The target is ZapA from Acetobacteraceae, a bacterial cell division protein. The binder is a 122-residue nanobody, and its site on ZapA is a mostly helical surface where a hydrophobic patch lies between acidic residues and a short glycine loop.

Target sequence: MGQVSIRLNGYVYNVGCQDGEEAHLYDMARHVEGWLQRARTLGGAASESKTLMMAALLMADEIFELKRRQISPQAETQIQQAEQLLRLEGARQDRLARLAGQAELLAAELERAS

Starting nanobody: EVQLVESGGGVVQPGGSLRLSCAASGFISRNSTMYWYRQAAGIERELIASIVGRVLRKYVDSVKGRFTISRDNSENTMYLQMNSLRAEDTGLYYCARREFPEDPDLPDKIYWGQGTLVTVSS

Computed backbone of the complex, before any changes:
Amino acid sequence: MGQVSIRLNGYVYNVGCQDGEEAHLYDMARHVEGWLQRARTLGGAASESKTLMMAALLMADEIFELKRRQISPQAETQIQQAEQLLRLEGARQDRLARLAGQAELLAAELERAS
Amino acid sequence: EVQLVESGGGVVQPGGSLRLSCAASGFISRNSTMYWYRQAAGIERELIASIVGRVLRKYVDSVKGRFTISRDNSENTMYLQMNSLRAEDTGLYYCARREFPEDPDLPDKIYWGQGTLVTVSS
């Protein structure tokens, strides 16, 4: 039975773990530190416990949003595919607009030369 | 890229109300931090309100109780409701957004609007 030291918001916490859980706990602590960093952007000074509470509220809100969306892996794949197709269509439309503009400029040059 | 456009400024009498809007174009995360700043003539820009996500709000003392920052559920538009306006609230009001990259090792990006003028005069 192991123990890891994690640093959150400048404070050190010792957390017990089973062998092999250390890397996951460090990864989860890294995510929590990200939420703490977001909470600190509110501004002002806050105690250790208040900053942790604010990060917990942000994480709870994120969990609420993830549950509300209920996006399946298949739906996520379809959304990503649709987004890719929209980007490719936009690029295609941009190329067509540029070609149309080039054709208009060429036609104008030919009319003046005639 | 994100562009921010403020609107809703104007001329009002003391005691009046205005609602400012900050519309964003482009992709916007729901966990961004959003700010309102104001700048009076000859003074440095002052942070007056902030909102982190949808649940954390903070105000400078001079506007607390009179101003309310909010965001819509789509997260594309932020608002500042300004009540009980005073002459000293006159200034150029800017919105700003702090976006957090998915890779936490990359720095935050901060985007600014161009400002909307609020004049409080009799």

Numbering runs sequentially along each chain and follows no antibody scheme; CDR1 to CDR3 are the nanobody's binding loops. The structures and binding effects described here all come from prediction, not measurement. Each mutant is made from the best design so far and compared with it.

## Mutant 1

Problem: Does tyrosine in place of the binder's Lys58, in CDR2, make the association less stable?

Solution: No, predicted stability is about the same. Lysine lies against target Leu42 and Gly43, where a helix gives way to the loop. The ring also reaches target Gly44, to no clear benefit, so the starting design stays.

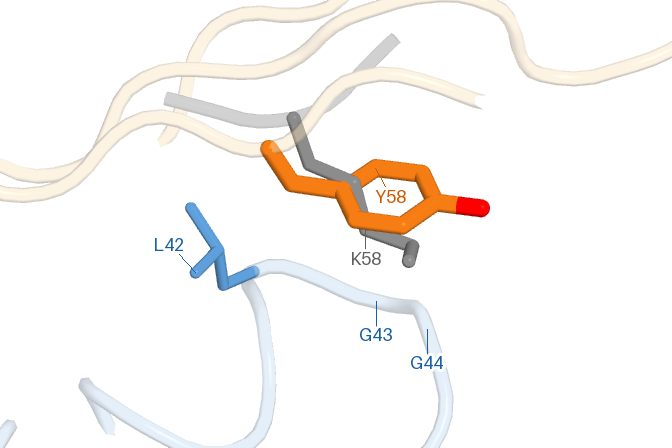
Tyrosine (orange) in place of binder Lys58 (gray), with target Leu42, Gly43 and Gly44 (blue). Here and below, any dashes link polar atoms that lie close in one sampled model; a bond that most other predictions lack is treated as absent in the text.

## Mutant 2

Problem: What is the binding consequence of arginine in place of the binder's Lys58?

Solution: Enhanced predicted binding, making this the best design so far. Arginine keeps the positive charge and spans target Leu42, Gly43 and Gly44. Its flat tip may suit the exposed glycine backbone, but tyrosine reaches the same residues, so contacts alone do not explain the gain.

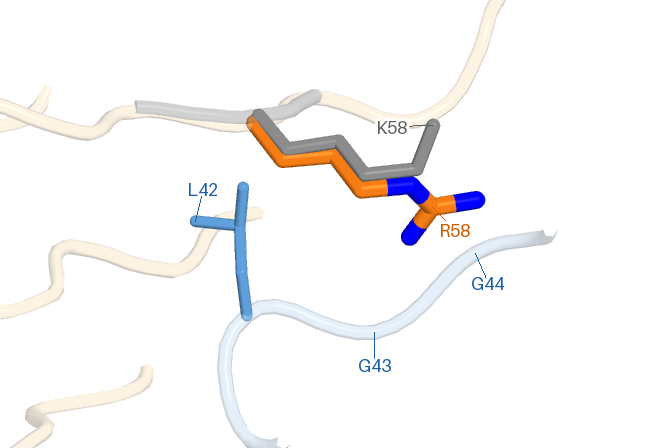
Arginine in place of binder Lys58, with target Leu42, Gly43 and Gly44.

## Mutant 3

Problem: What do valines in place of the binder's Thr33 (CDR1) and Ile110 (CDR3) do to the interaction?

Solution: They are predicted to loosen it greatly. Thr33 touches and hydrogen-bonds to target Thr41, while Ile110 has no steady partner. The mutant cannot be placed reliably on ZapA, so its contacts are unknown, and neither mutation can be blamed alone.

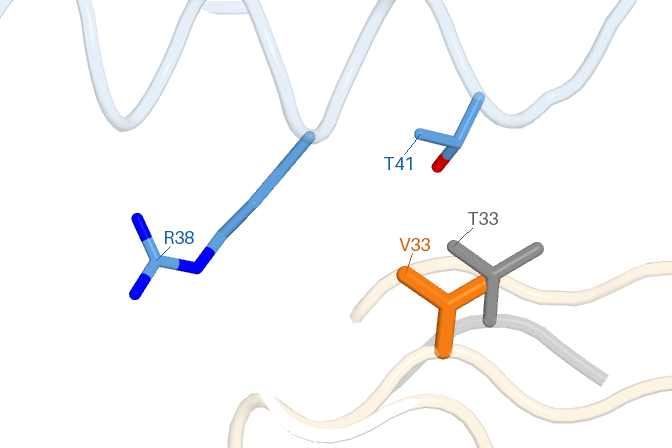
Valine in place of binder Thr33, with target Arg38 and Thr41.

## Mutant 4

Problem: Does alanine in place of Val52, in CDR2, make the binder stick better?

Solution: No, predicted binding is worse. Valine nestles among target Arg38, Leu42 and Leu58, whereas alanine reaches only Leu42. The binder shifts and its Leu56 leaves target Ala39. A lone methyl group probably underfills this hydrophobic spot.

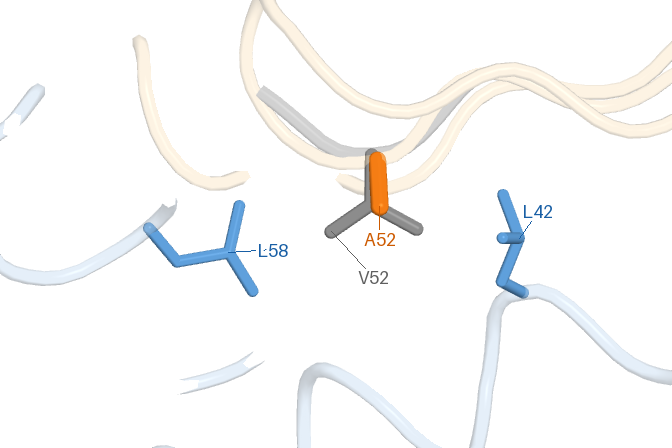
Alanine in place of binder Val52, with target Leu42 and Leu58.

## Mutant 5

Problem: Up, down or flat: how does binding move with leucine in place of the binder's Val52 and alanine in place of its Arg58?

Solution: Down, in the prediction. Leucine keeps target Arg38 and Leu58 but loses Leu42, and alanine gives up the glycine loop, only grazing Leu42. Binder Val55 and Leu56 also lose some packing. Either mutation could be responsible.

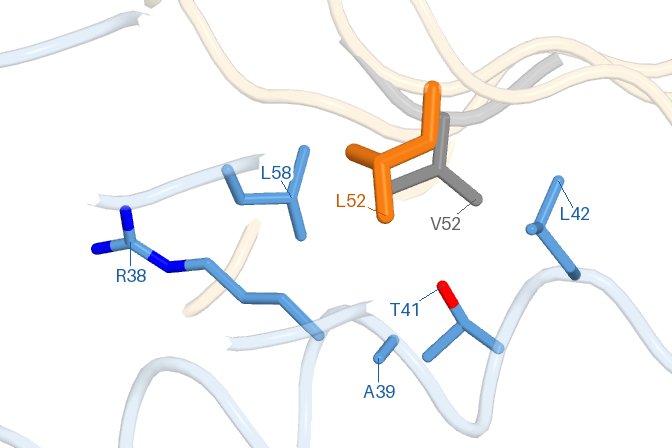
Leucine in place of binder Val52, with target Arg38, Leu42 and Leu58.

## Mutant 6

Problem: Do histidine in place of the binder's Arg54 (CDR2) and tryptophan in place of its Arg58 destabilise the association?

Solution: No, computed stability is about the same, and neither is kept. Histidine loses the salt bridges to target Asp61 and Glu65, though binder Arg30 picks up Asp61, perhaps compensating. Tryptophan covers target Leu42 and Gly44 but misses Gly43.

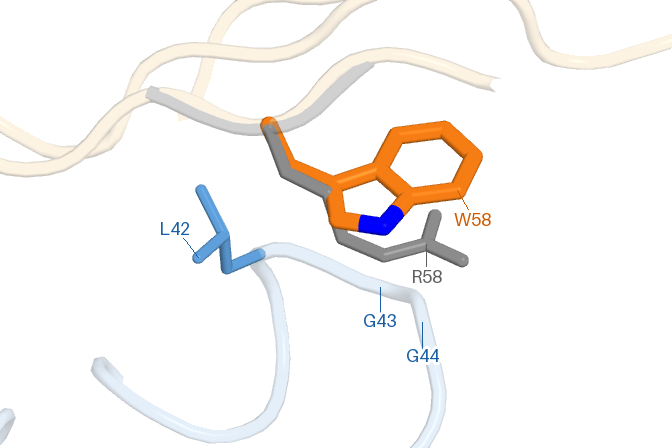
Tryptophan in place of binder Arg58, with target Leu42, Gly43 and Gly44.

## Mutant 7

Problem: How would you summarise the effect of asparagine in place of the binder's Tyr35, in CDR1?

Solution: Reduced predicted binding. Tyrosine hydrogen-bonds to the backbone of target Thr41, and asparagine, apparently too short, merely brushes that residue. Binder Val55 and Leu56 lose some hydrophobic contacts too. A new salt bridge from binder Asp103 to target Arg30 does not make up the difference.

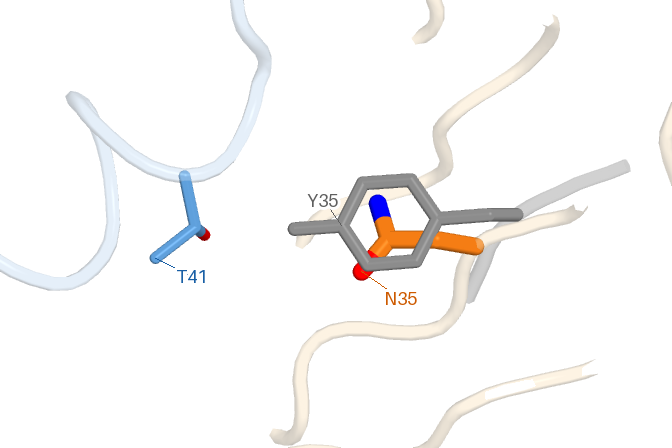
Asparagine in place of binder Tyr35, with target Thr41.

## Mutant 8

Problem: What does glutamate in place of the binder's Thr33 do to the interaction?

Solution: It loosens the modelled interaction severely. Threonine fits against target Thr41, but with glutamate no dependable arrangement emerges. A longer, charged side chain is probably hard to accommodate so close to the target helix.

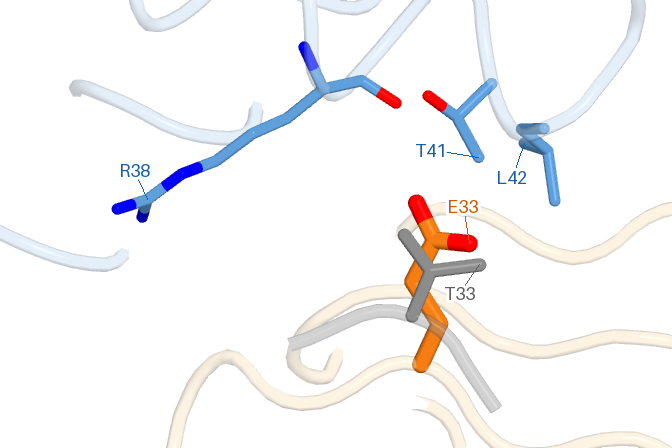
Glutamate in place of binder Thr33, with target Arg38, Thr41 and Leu42.

## Mutant 9

Problem: In your view, does the binder stick better with alanine in place of Val52 and phenylalanine in place of Arg58?

Solution: No, predicted binding stays roughly where it was, and the pair is dropped. Alanine only skims target Leu42 and Leu58, while phenylalanine keeps arginine's partners. Binder Thr33 leaves target Thr41, and binder Asp103 pairs with target Arg30. Since the alanine alone does harm, phenylalanine seems to offset it.

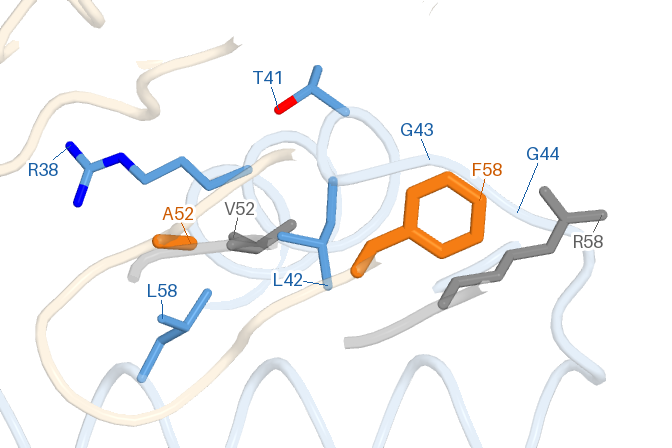
Alanine and phenylalanine in place of binder Val52 and Arg58, with target Leu42, Gly43, Gly44 and Leu58.

## Mutant 10

Problem: Is binding up, down or flat with arginine in place of the binder's Asn31 (CDR1) and isoleucine in place of its Leu56 (CDR2)?

Solution: Predicted binding is far down. Asn31 rests on target Trp35 and hydrogen-bonds to Glu62, and Leu56 sits among target Ala39, Leu42, Met54, Leu57 and Leu58. The mutant has no trustworthy placement. Arginine's bulk or isoleucine's branching could each spoil a close fit.

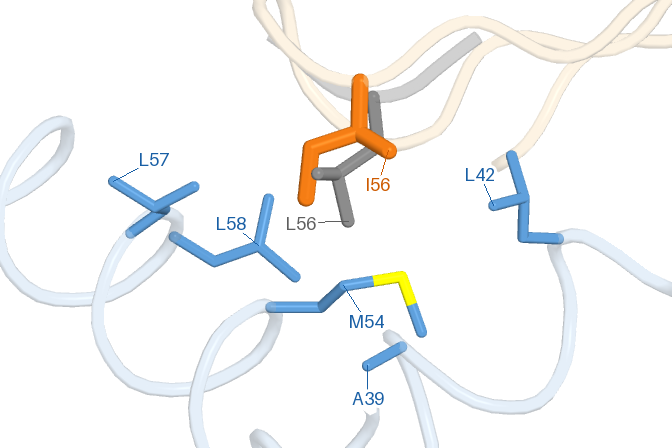
Isoleucine in place of binder Leu56, with target Ala39, Leu42, Met54, Leu57 and Leu58.

## Mutant 11

Problem: Does isoleucine in place of the binder's Thr33 make the association less stable?

Solution: Yes, it is predicted to be much less stable. No convincing complex forms in the model. Isoleucine lacks the hydroxyl that bonds to target Thr41 and is also larger than threonine; this mutant cannot separate the two effects.

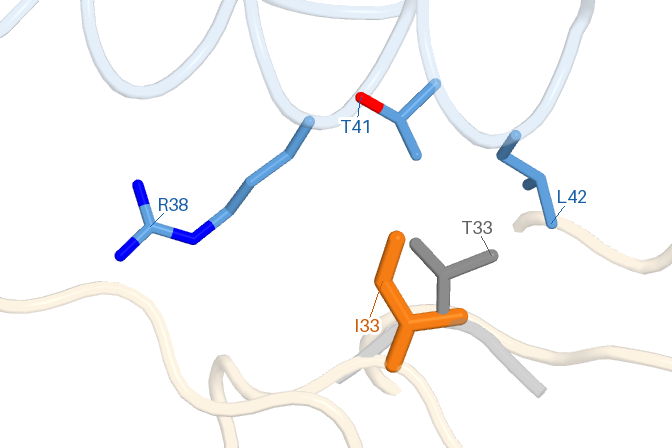
Isoleucine in place of binder Thr33, with target Arg38, Thr41 and Leu42.

## Mutant 12

Problem: What follows for binding from valine in place of the binder's Ser50 (CDR2) and aspartate in place of its Phe100 (CDR3)?

Solution: Greatly reduced predicted binding, with the binder's position left uncertain. Valine cannot make serine's side-chain hydrogen bond to the backbone of target Leu42, and aspartate lacks the ring that lies on target Arg38 and Thr41. Either loss might matter.

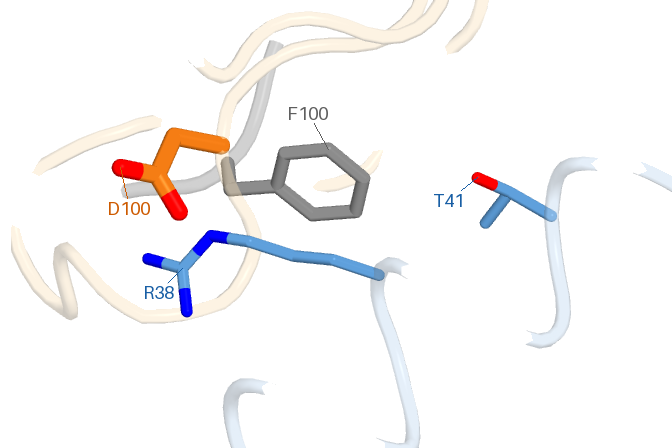
Aspartate in place of binder Phe100, overlaid on the earlier complex, with target Arg38 and Thr41.

## Mutant 13

Problem: What does phenylalanine in place of the binder's Arg54 do to the interaction?

Solution: Nothing notable; the predicted interaction holds, and arginine stays. The salt bridges to target Asp61 and Glu65 give way to a glancing contact with Asp61. As in mutant 6, binder Arg30 pairs with that aspartate, which may be why the loss is tolerated.

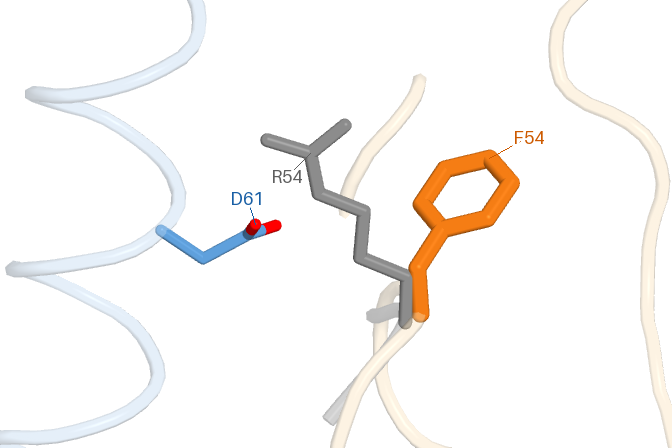
Phenylalanine in place of binder Arg54, with target Asp61.

## Mutant 14

Problem: Would you expect the binder to stick better with leucine in place of Asn31 and isoleucine in place of Thr33?

Solution: No, computed binding is far worse, and no reliable complex results. The new side chains cannot hydrogen-bond to target Glu62 and Thr41 as the old ones do. Isoleucine alone is already very damaging, so leucine's effect is unknown.

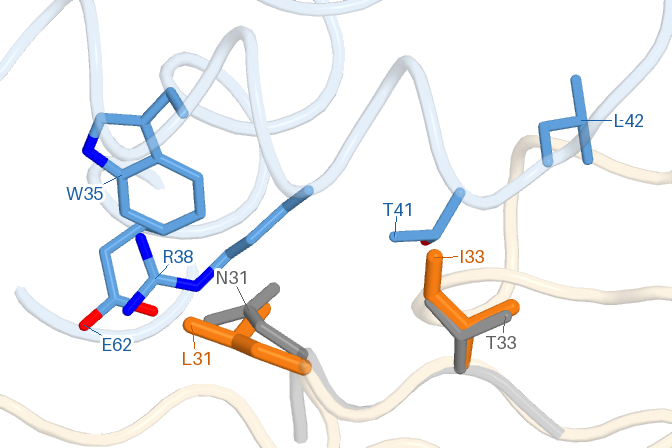
Leucine and isoleucine in place of binder Asn31 and Thr33, overlaid on the earlier complex, with target Trp35, Thr41 and Glu62.

## Mutant 15

Problem: Up, down or flat: how does binding respond to alanine in place of the binder's Ser32 (CDR1) and valine in place of its Thr33?

Solution: Up, by prediction, and both join Arg58 in the best design so far. Valine trades the hydrogen bond to target Thr41 for packing against Arg38 and Leu42. Binder Asn31 gains a backbone hydrogen bond to target Arg38 and binder Phe100 reaches target Gln37, though binder Arg30 and Leu56 shed some contacts.

Valine is about threonine's size, so size may matter more here than the hydroxyl. Yet the same valine fares badly in mutant 3, so its companion mutation matters. Binder residue 32 has no steady target contact before or after, and any contribution is presumably indirect.

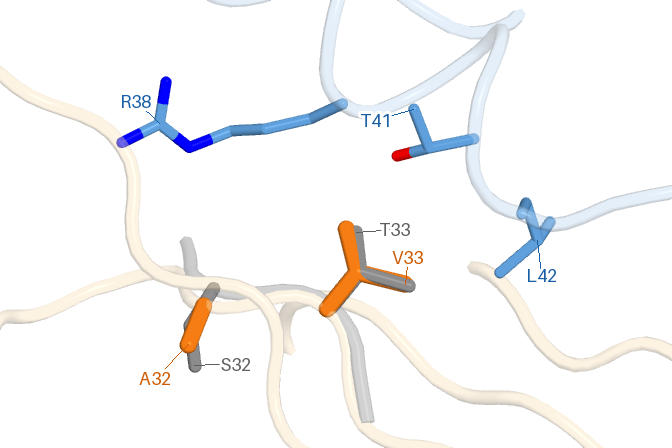
Alanine and valine in place of binder Ser32 and Thr33, with target Arg38, Thr41 and Leu42.

## Mutant 16

Problem: Is the association less stable with aspartate in place of the binder's Ile51 (CDR2) and threonine in place of its Pro104 (CDR3)?

Solution: Yes, predicted stability falls sharply. Proline lies against target Arg30 and Glu33 with a backbone hydrogen bond to Gln37, while isoleucine just grazes target Leu42. Neither replacement holds a contact, and binder Asn31 and Val33 lose packing. Lost loop rigidity or a charge that disturbs the fold could be the cause.

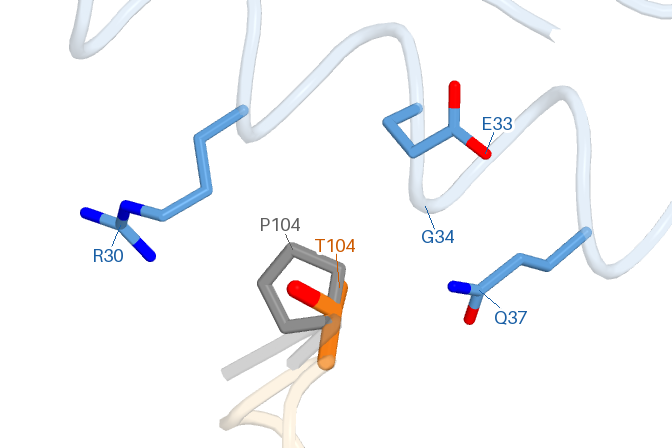
Threonine in place of binder Pro104, with target Arg30, Glu33, Gly34 and Gln37.

## Mutant 17

Problem: What is the binding consequence of leucine in place of the binder's Arg58?

Solution: Essentially unaltered predicted binding, so arginine stays. Leucine still meets target Leu42 and Gly43, but loses Gly44 and the hydrogen bond that arginine now makes to the Gly43 backbone. That bond and the charge appear dispensable.

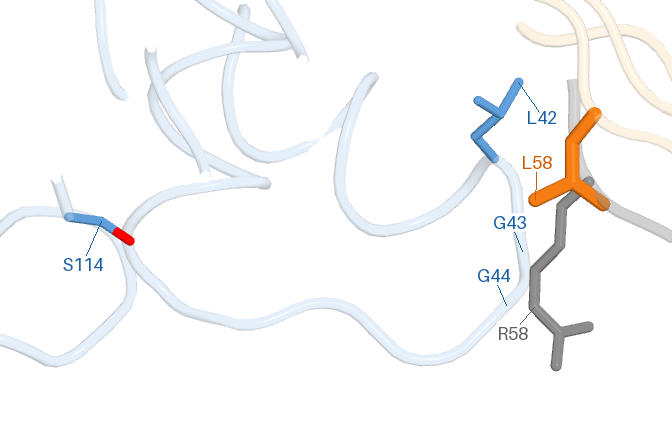
Leucine in place of binder Arg58, with target Leu42, Gly43 and Gly44.

## Mutant 18

Problem: What happens to the interaction with methionine in place of the binder's Ser50 and tyrosine in place of its Pro104?

Solution: It is predicted to loosen greatly. Methionine touches target Thr41 and Leu42, and tyrosine spreads over target Arg30, His31, Gly34 and Gln37. However, both positions lose their hydrogen bonds, as does binder Tyr35. The added bulk may disrupt these close contacts, though the two mutations cannot be judged separately.

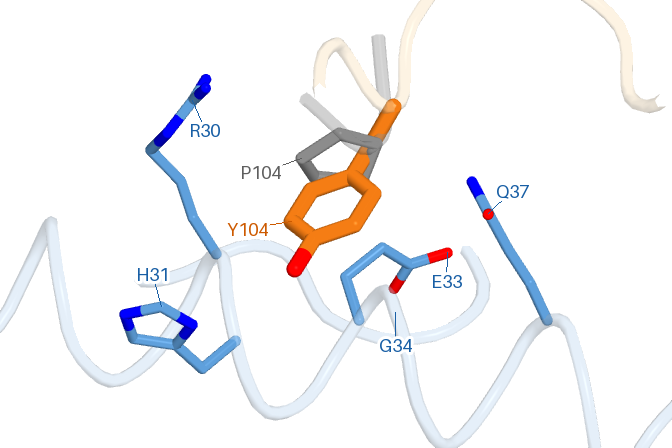
Tyrosine in place of binder Pro104, with target Arg30, His31, Gly34 and Gln37.

## Mutant 19

Problem: Does the binder stick better with tyrosine in place of Arg58 and serine in place of Asp108 (CDR3)?

Solution: Yes, predicted binding improves, and both are kept. Tyrosine covers target Leu42, Gly43 and Gly44 without arginine's hydrogen bond, and serine gives up aspartate's faint contact with target Thr41. These contacts do not explain the gain, and neither mutation is tested alone in this background.

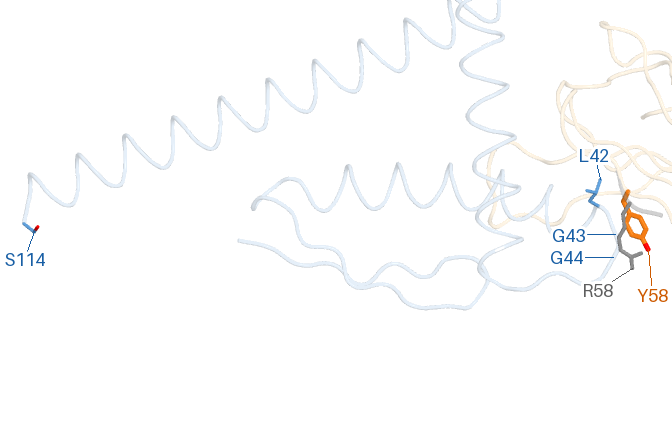
Tyrosine in place of binder Arg58, with target Leu42, Gly43 and Gly44.

## The resulting design

Mutant 19 is the best design overall. It differs from the start by Ala32, Val33, Tyr58 and Ser108 and is predicted to bind far better, although confidence in its modelled interface is moderate.

Final nanobody: EVQLVESGGGVVQPGGSLRLSCAASGFISRNAVMYWYRQAAGIERELIASIVGRVLRYYVDSVKGRFTISRDNSENTMYLQMNSLRAEDTGLYYCARREFPEDPDLPSKIYWGQGTLVTVSS

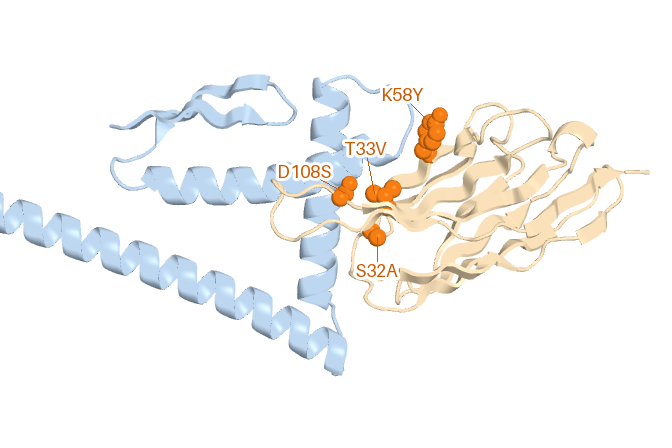
The whole final complex, with ZapA pale blue, the nanobody pale orange and the changed side chains as orange spheres.

## What ZapA wants from a binder

The predictions favor a close hydrophobic fit around target Leu42, Met54, Leu57 and Leu58, supplied by binder Val52, Val55 and Leu56. Nearby, binder position 33 does best with a compact side chain: threonine or, better, valine paired with Ala32. Binder position 58 accepts various large side chains across target Leu42 and the glycine loop, with tyrosine alongside Ser108 faring best.

Around this core, the favored designs keep hydrogen bonds from binder Tyr35 and Ser50 to the target backbone and from binder Asn31 to target Glu62, with binder Phe100 and Pro104 lying along the helix. Of these, only Tyr35 is tested alone. The salt bridges of binder Arg54 appear replaceable.

The predictions disfavor glutamate or isoleucine at binder position 33, asparagine at 35, and alanine alone at 52. Paired mutations at binder positions 31 and 56, 50 and 100, 51 and 104, or 50 and 104 also carry large predicted penalties.